# Minibinder variants against a Hirschia MarR family regulator

The target is a MarR family transcriptional regulator from Hirschia.

Target sequence: MDAKFDQNVLPWIGRIERQFSILMKEALAPLDLTYPEFRLVGVLWGEEEGHPQKYLAARLGLDASAVSVTLKSLEKNKIVERVRDQNDARIVRVKCAPKAYEMTQVLSAHSEQEMSATSGFSDTEKQQLLQLLTRVSQNLSQKTGLL

Starting minibinder: SEEKKVKYLRELGKEFKDALEIVQERKGSLSDEKKKKIKELMRIIADKIEKFDGDEEKVKEIRKDIKELIDLAN

Computed backbone of the complex, before any changes:
Amino acid sequence: MDAKFDQNVLPWIGRIERQFSILMKEALAPLDLTYPEFRLVGVLWGEEEGHPQKYLAARLGLDASAVSVTLKSLEKNKIVERVRDQNDARIVRVKCAPKAYEMTQVLSAHSEQEMSATSGFSDTEKQQLLQLLTRVSQNLSQKTGLL
Amino acid sequence: SEEKKVKYLRELGKEFKDALEIVQERKGSLSDEKKKKIKELMRIIADKIEKFDGDEEKVKEIRKDIKELIDLAN
Repeated sequence: MDAKFDQNVLPWIGRIERQFSILMKEALAPLDLTYPEFRLVGVLWGEEEGHPQKYLAARLGLDASAVSVTLKSLEKNKIVERVRDQNDARIVRVKCAPKAYEMTQVLSAHSEQEMSATSGFSDTEKQQLLQLLTRVSQNLSQKTGLL
Repeated sequence: SEEKKVKYLRELGKEFKDALEIVQERKGSLSDEKKKKIKELMRIIADKIEKFDGDEEKVKEIRKDIKELIDLAN
């Protein structure tokens, strides 16, 4: 096994994302959810006021079209709902519907996988990794214009 | 009421998610025994939230479990 599998950052990030998708496949299959759909639900989880679609696009690093497709699927399955903002009816927010909380054990299982992925890390190592990944994302955001 | 039940579900969901984030921030010295207890309690809390029927005494029970989870992670 080549210990220097790749000197570039992106192949490693893609590999890790796919590994999480594989680990969650069995838990998500009964819910008829893909891993990207689950990640969007996670952003909305417990958020009483929800979020505008634009916020979800920025938070997930997805364009508006990809977010719109994902939301349509989640609405069809009654996992999310659209509501108007209480203070400005022109703003449409997305919130978890009550059915979303039937997957609380899947959220918990995903948290267990995250614990496993950083097993044995010192606090310093975890913070350094988080800081470096944030810098990579910020550099790319300057080029895409996504904040 | 159904609205009150949904409101509690969102509150408990947020409180649980925040507790899970605290567990993730835990320093790397957690013993295998504590990790096992944390995982077991996480599963218990999730089951209670999934079965929540709007009973306010259950809200107190779930919140007590969430506090215990945070205490174990600290």

All structures and binding effects below are computed predictions, and none was measured.

1. Judged against the parent (the best design so far), A46->V, D47->E and E50->L conferred greatly diminished predicted binding. All three sat in binder helix 2. E50 had hydrogen-bonded to the backbone of target T104 and Q105, which leucine's side chain cannot do, and L50 merely rested on Q105. V46 kept target T104 but lost Q105, and binder E47 had no steady partner. The lost hydrogen bonds are a plausible cause, though no edit was isolated.

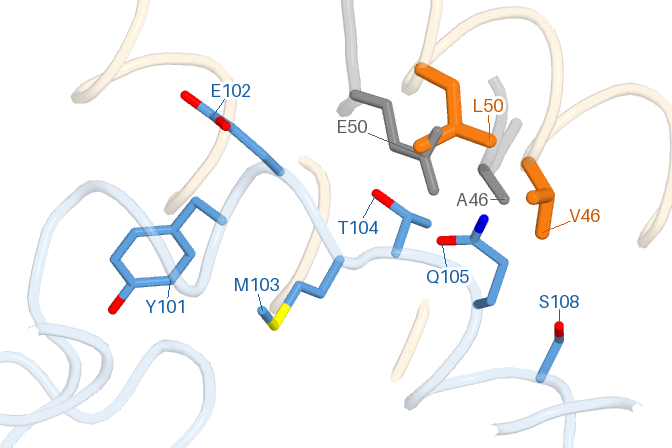
E50->L and A46->V near target E102, T104 and Q105, with old side chains gray, new ones orange and target residues blue. Each close-up shows one of several predicted models, with close polar atoms joined by dashes; the text follows the consensus of the predictions, so the two can differ.

2. The R10->F, F16->L, I49->M variant showed much weaker predicted binding. It could not be docked reliably, so its contacts were unknown. In the parent, R10 in helix 1 formed a salt bridge with target E81 and a hydrogen bond to the C96 backbone, neither possible for phenylalanine. Binder F16 and I49 both lay against target T104. Any of the edits could have been responsible.

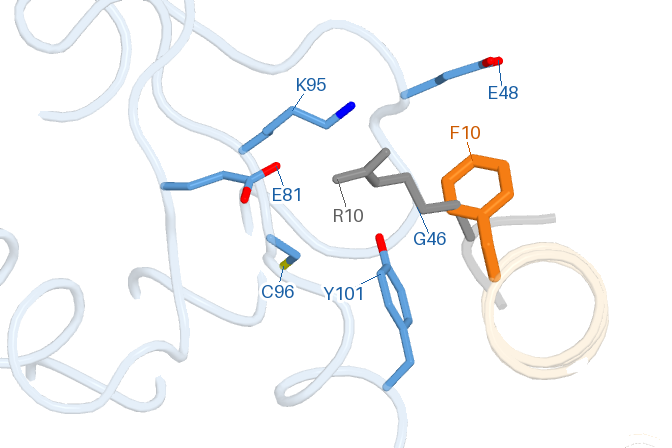
R10->F with target E81, K95, C96 and Y101.

3. L20->H, A46->L and I49->Q in the binder: likely a far poorer binder than the parent. No dependable placement emerged. L20 had leaned on target L107 and S111, A46 on T104 and Q105, and I49 on T104. Making two greasy side chains polar while enlarging the alanine may have spoiled this packing.

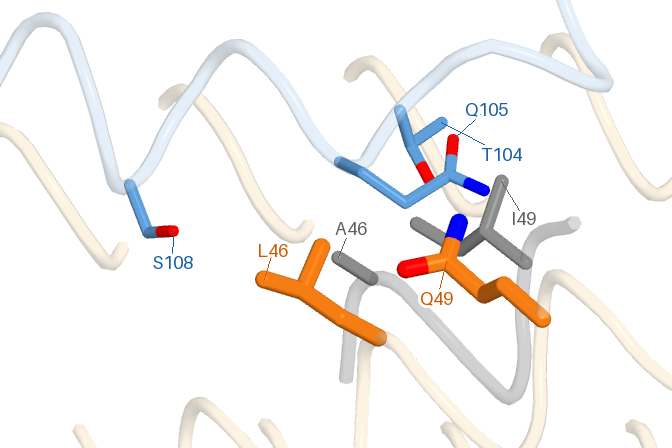
A46->L and I49->Q beside target T104, Q105 and S108.

4. With Q24->L, the binder was predicted to bind about as well as before. Q24, late in helix 1, had hydrogen-bonded to target S111 and, through a backbone interaction, to K126. Leucine gave up those bonds but lay against target S111, E114 and M115, suggesting that the bonds were dispensable or that packing compensated. The parent was retained.

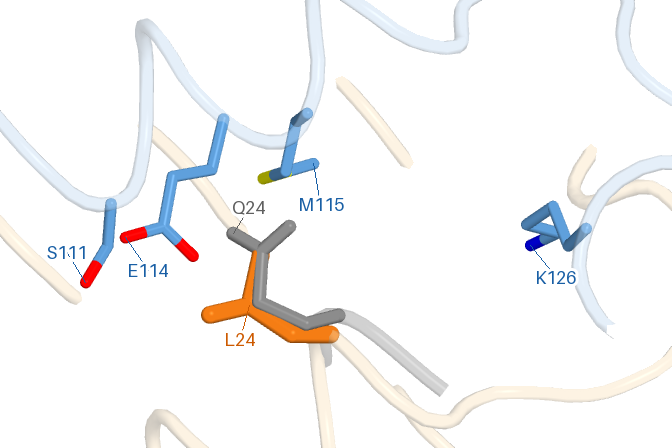
Q24->L among target S111, E114, M115 and K126.

5. Relative to the parent, L20->M, I44->K and K51->N made essentially no difference to predicted binding. Methionine, another flexible hydrophobic residue, kept the contact with target L107 and exchanged S111 for S108. Binder positions 44 and 51 had no lasting target contact before or after. These edits were not kept.

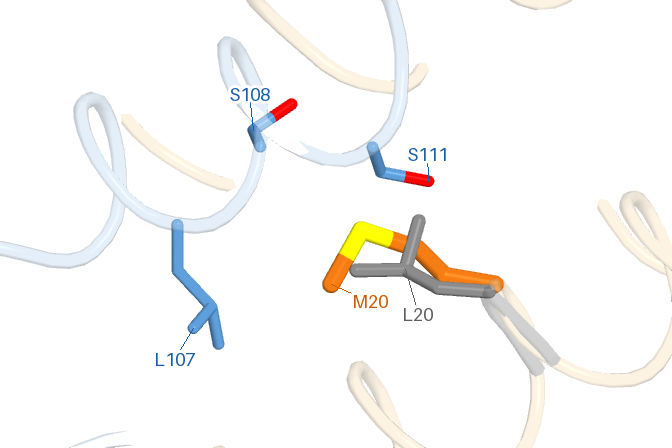
L20->M next to target L107, S108 and S111.

6. The M42->T variant showed sharply reduced predicted binding. M42, in binder helix 2, had only grazed target S108, S111, E112 and M115. Threonine gained a hydrogen bond to S108, while binder F16 lost its contact with that residue. The long methionine may have filled space between the helices and the target that a short, branched side chain could not.

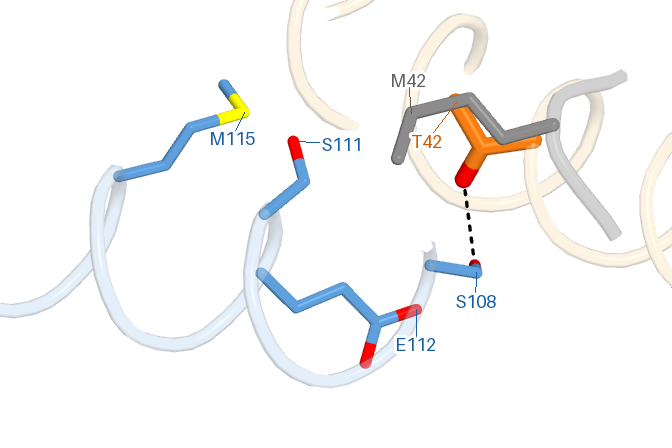
M42->T facing target S108, S111, E112 and M115.

7. G13->E in the binder: likely a much poorer binder than the parent. G13, in helix 1, had made a backbone hydrogen bond with target W45, and the variant had no trustworthy bound arrangement. Such a close approach probably left no room for a long, charged side chain.

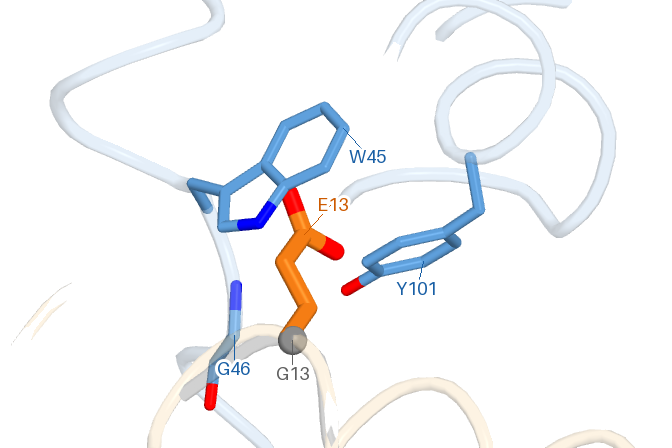
G13->E laid onto the parent's pose, with target W45, G46 and Y101.

8. As for E25->L, the binder ended up binding better in the prediction. E25, late in helix 1, had brushed target D123 and K126. Leucine made no persistent target contact, and binder Q24 lost its backbone hydrogen bond with K126. The contacts did not explain the gain, although removing a negative charge near D123 or leucine's preference for helices may have helped. This variant became the parent.

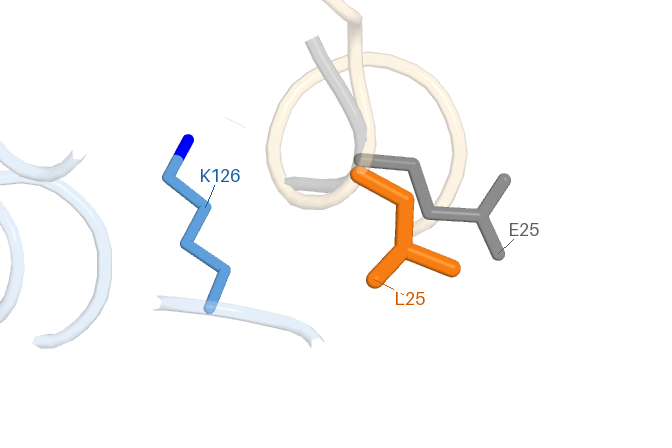
E25->L near target K126.

9. Compared with the new parent, K35->E, A46->G and D47->S conferred diminished predicted binding. Binder E35 gained a hydrogen bond to target S119 and contact with M115. Further along helix 2, glycine loosened the alanine's contact with target T104 and Q105, and serine touched Q105 without the aspartate's hydrogen bond. Binder E50 also lost its hold on T104. The losses around T104 may have outweighed the gains near M115.

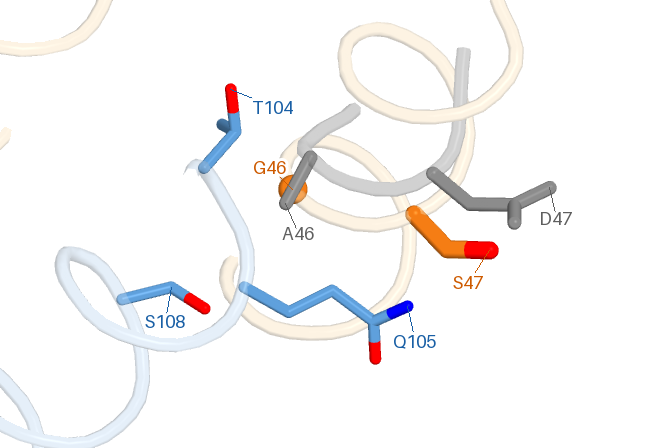
A46->G and D47->S opposite target T104, Q105 and S108.

10. The E50->D variant showed reduced predicted binding. Aspartate kept the hydrogen bonds to the backbone of target T104 and Q105 and added another to T104, but no longer packed against E102 or Q105. Binder R10 also lost its salt bridge with target E81. Since the charge was unchanged, glutamate's extra reach seemed to matter.

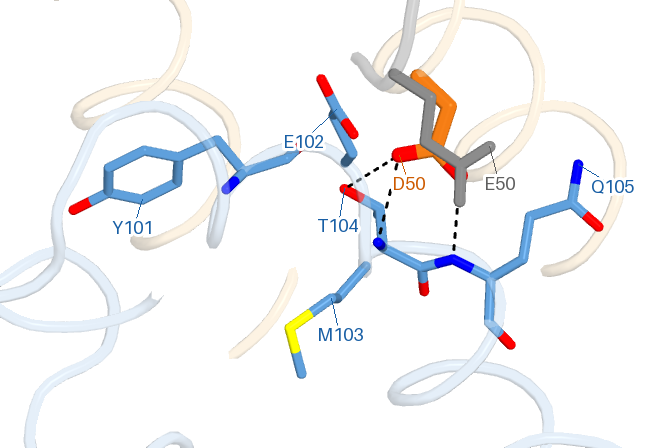
E50->D with target E102, T104 and Q105.

11. Q24->N, K27->Q and D47->G in the binder: likely a better binder than the parent. Position 24 moved from touching target E114 to hydrogen bonding with K126. Position 27, at the end of helix 1, left target D123 to lie against M115 and hydrogen-bond to its backbone and to T118. Binder G47 gave up the aspartate's bond to target Q105, while binder E50 gained one. The two amides may have secured the helix end, but no edit could be credited alone. All three were carried into the new parent.

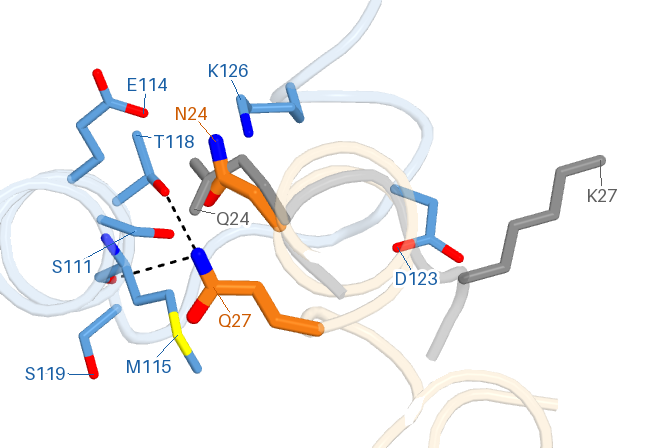
Q24->N and K27->Q near target M115, T118, D123 and K126.

12. With K7->R, R43->K and E50->M, the binder ended up binding worse in the model. Methionine still covered target E102, T104 and Q105 but made none of glutamate's hydrogen bonds. Binder K43 did not keep the arginine's salt bridge with target E112, and R7 lost the lysine's faint contact with target E48. Either polar loss in helix 2 could explain the decline.

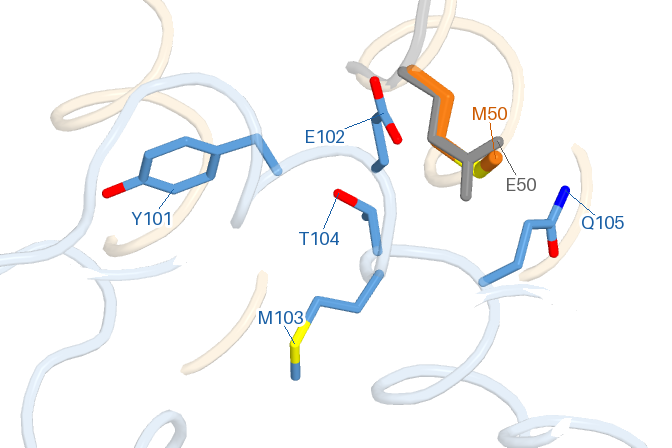
E50->M against target E102, T104 and Q105.

13. Judged against the parent, F16->I conferred greatly diminished predicted binding. The ring in helix 1 had lain across target T104 and S108, whereas isoleucine reached L107 instead. Binder R10 also lost its bonds to target E81 and C96. A smaller, branched residue probably could not replace the broad ring, letting the helix shift.

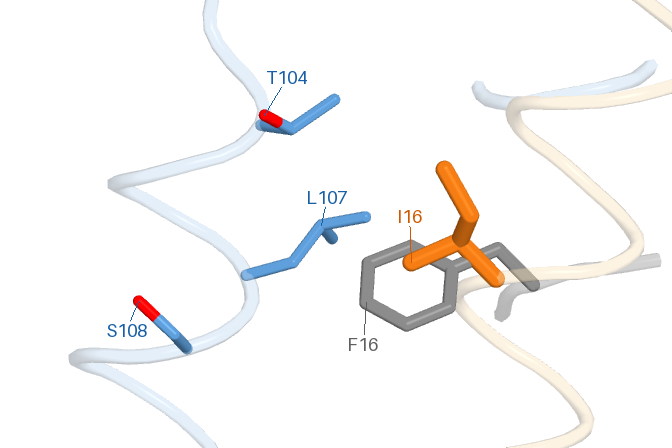
F16->I beside target T104, L107 and S108.

14. The K14->S variant showed weaker predicted binding. Serine in helix 1 still touched target G46 but could not make the lysine's salt bridge with target E47, and the bridge from binder R10 to target E81 also disappeared. This acidic loop appeared to favor a long, positive side chain.

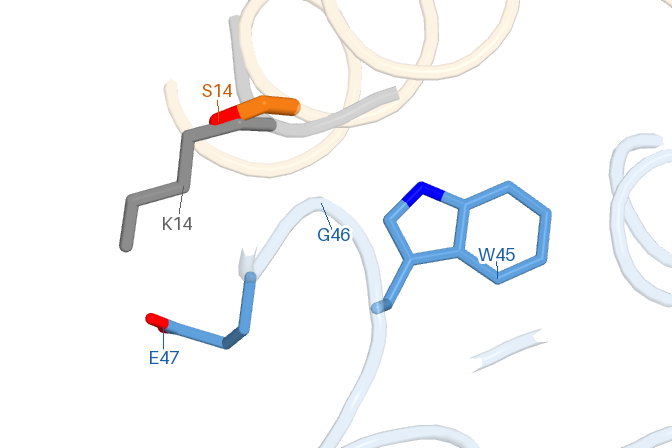
K14->S at target W45, G46 and E47.

15. K17->R in the binder: likely a poorer binder than the parent. Both residues lay against target W45, but arginine moved the hydrogen bond from the backbone of target G42 to that of W45. It gained a salt bridge with target E47 while approaching target R59. Repulsion from R59, or loss of the G42 bond, may have outweighed the new bridge.

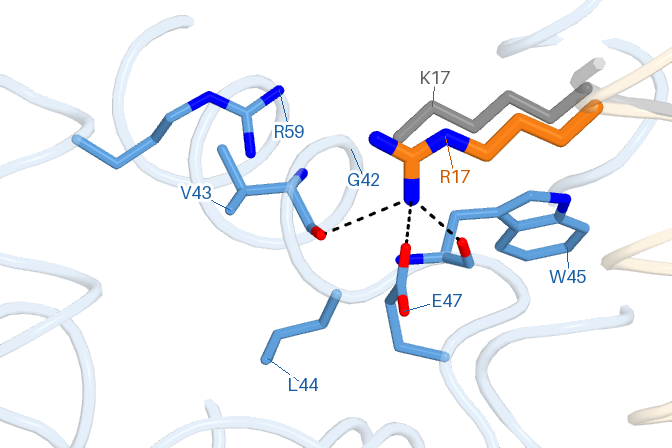
K17->R among target G42, W45, E47 and R59.

16. As for G13->A, the binder was predicted to bind worse. The methyl group touched target W45 and Y101, but the backbone hydrogen bond with W45 was lost. Together with the larger drop for glutamate, this suggested that even a small side chain held helix 1 too far away.

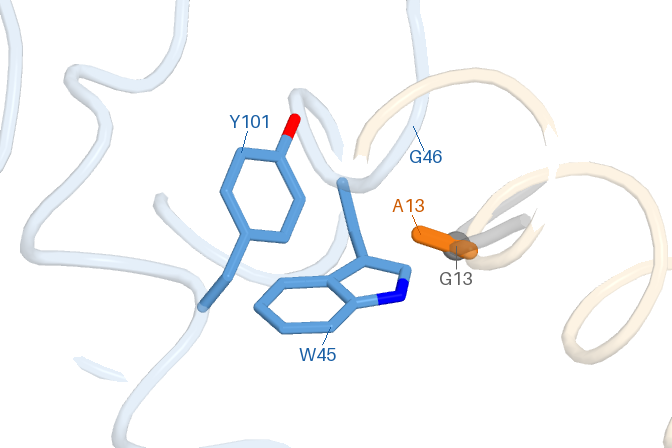
G13->A with target W45, G46 and Y101.

The best design was variant 11, which carried Q24->N, E25->L, K27->Q and D47->G. It was predicted to bind better than the start, with a confidently modelled interface.

Final sequence: SEEKKVKYLRELGKEFKDALEIVNLRQGSLSDEKKKKIKELMRIIAGKIEKFDGDEEKVKEIRKDIKELIDLAN

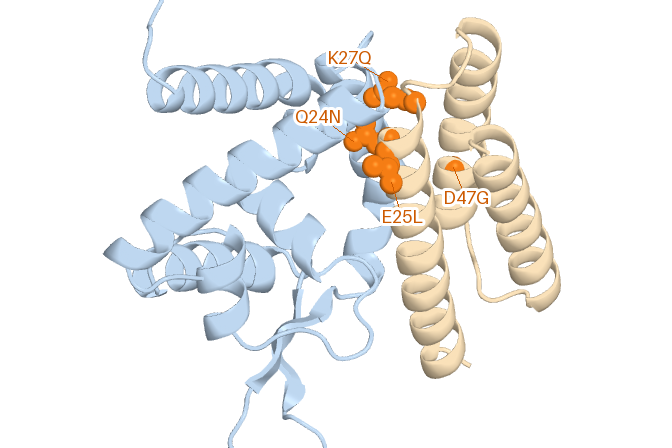
The final complex, with the target pale blue, the binder pale orange and side chains that differ from the start as orange spheres.

The predictions favored a close fit of binder helix 1 around target W45: glycine at 13, lysine at 14 to pair with target E47, and lysine at 17 to reach the G42 backbone. Binder R10 linked to target E81 and C96, though it was never changed alone.

Along the target helix from T104 to M115, they favored phenylalanine at binder position 16, methionine at 42, and glutamate at 50 for both reach and hydrogen bonding. Leucine or methionine appeared acceptable at 20. Binder R43, A46 and I49 also contacted this helix, but were changed only in combination. Near target M115 to K126, the favored design had amides at 24 and 27 and leucine at 25.

The predictions disfavored a side chain at binder position 13, short branched replacements at 16 or 42, serine at 14, arginine at 17, and a shorter or nonpolar residue at 50. A new hydrogen bond or salt bridge did not by itself ensure better predicted binding.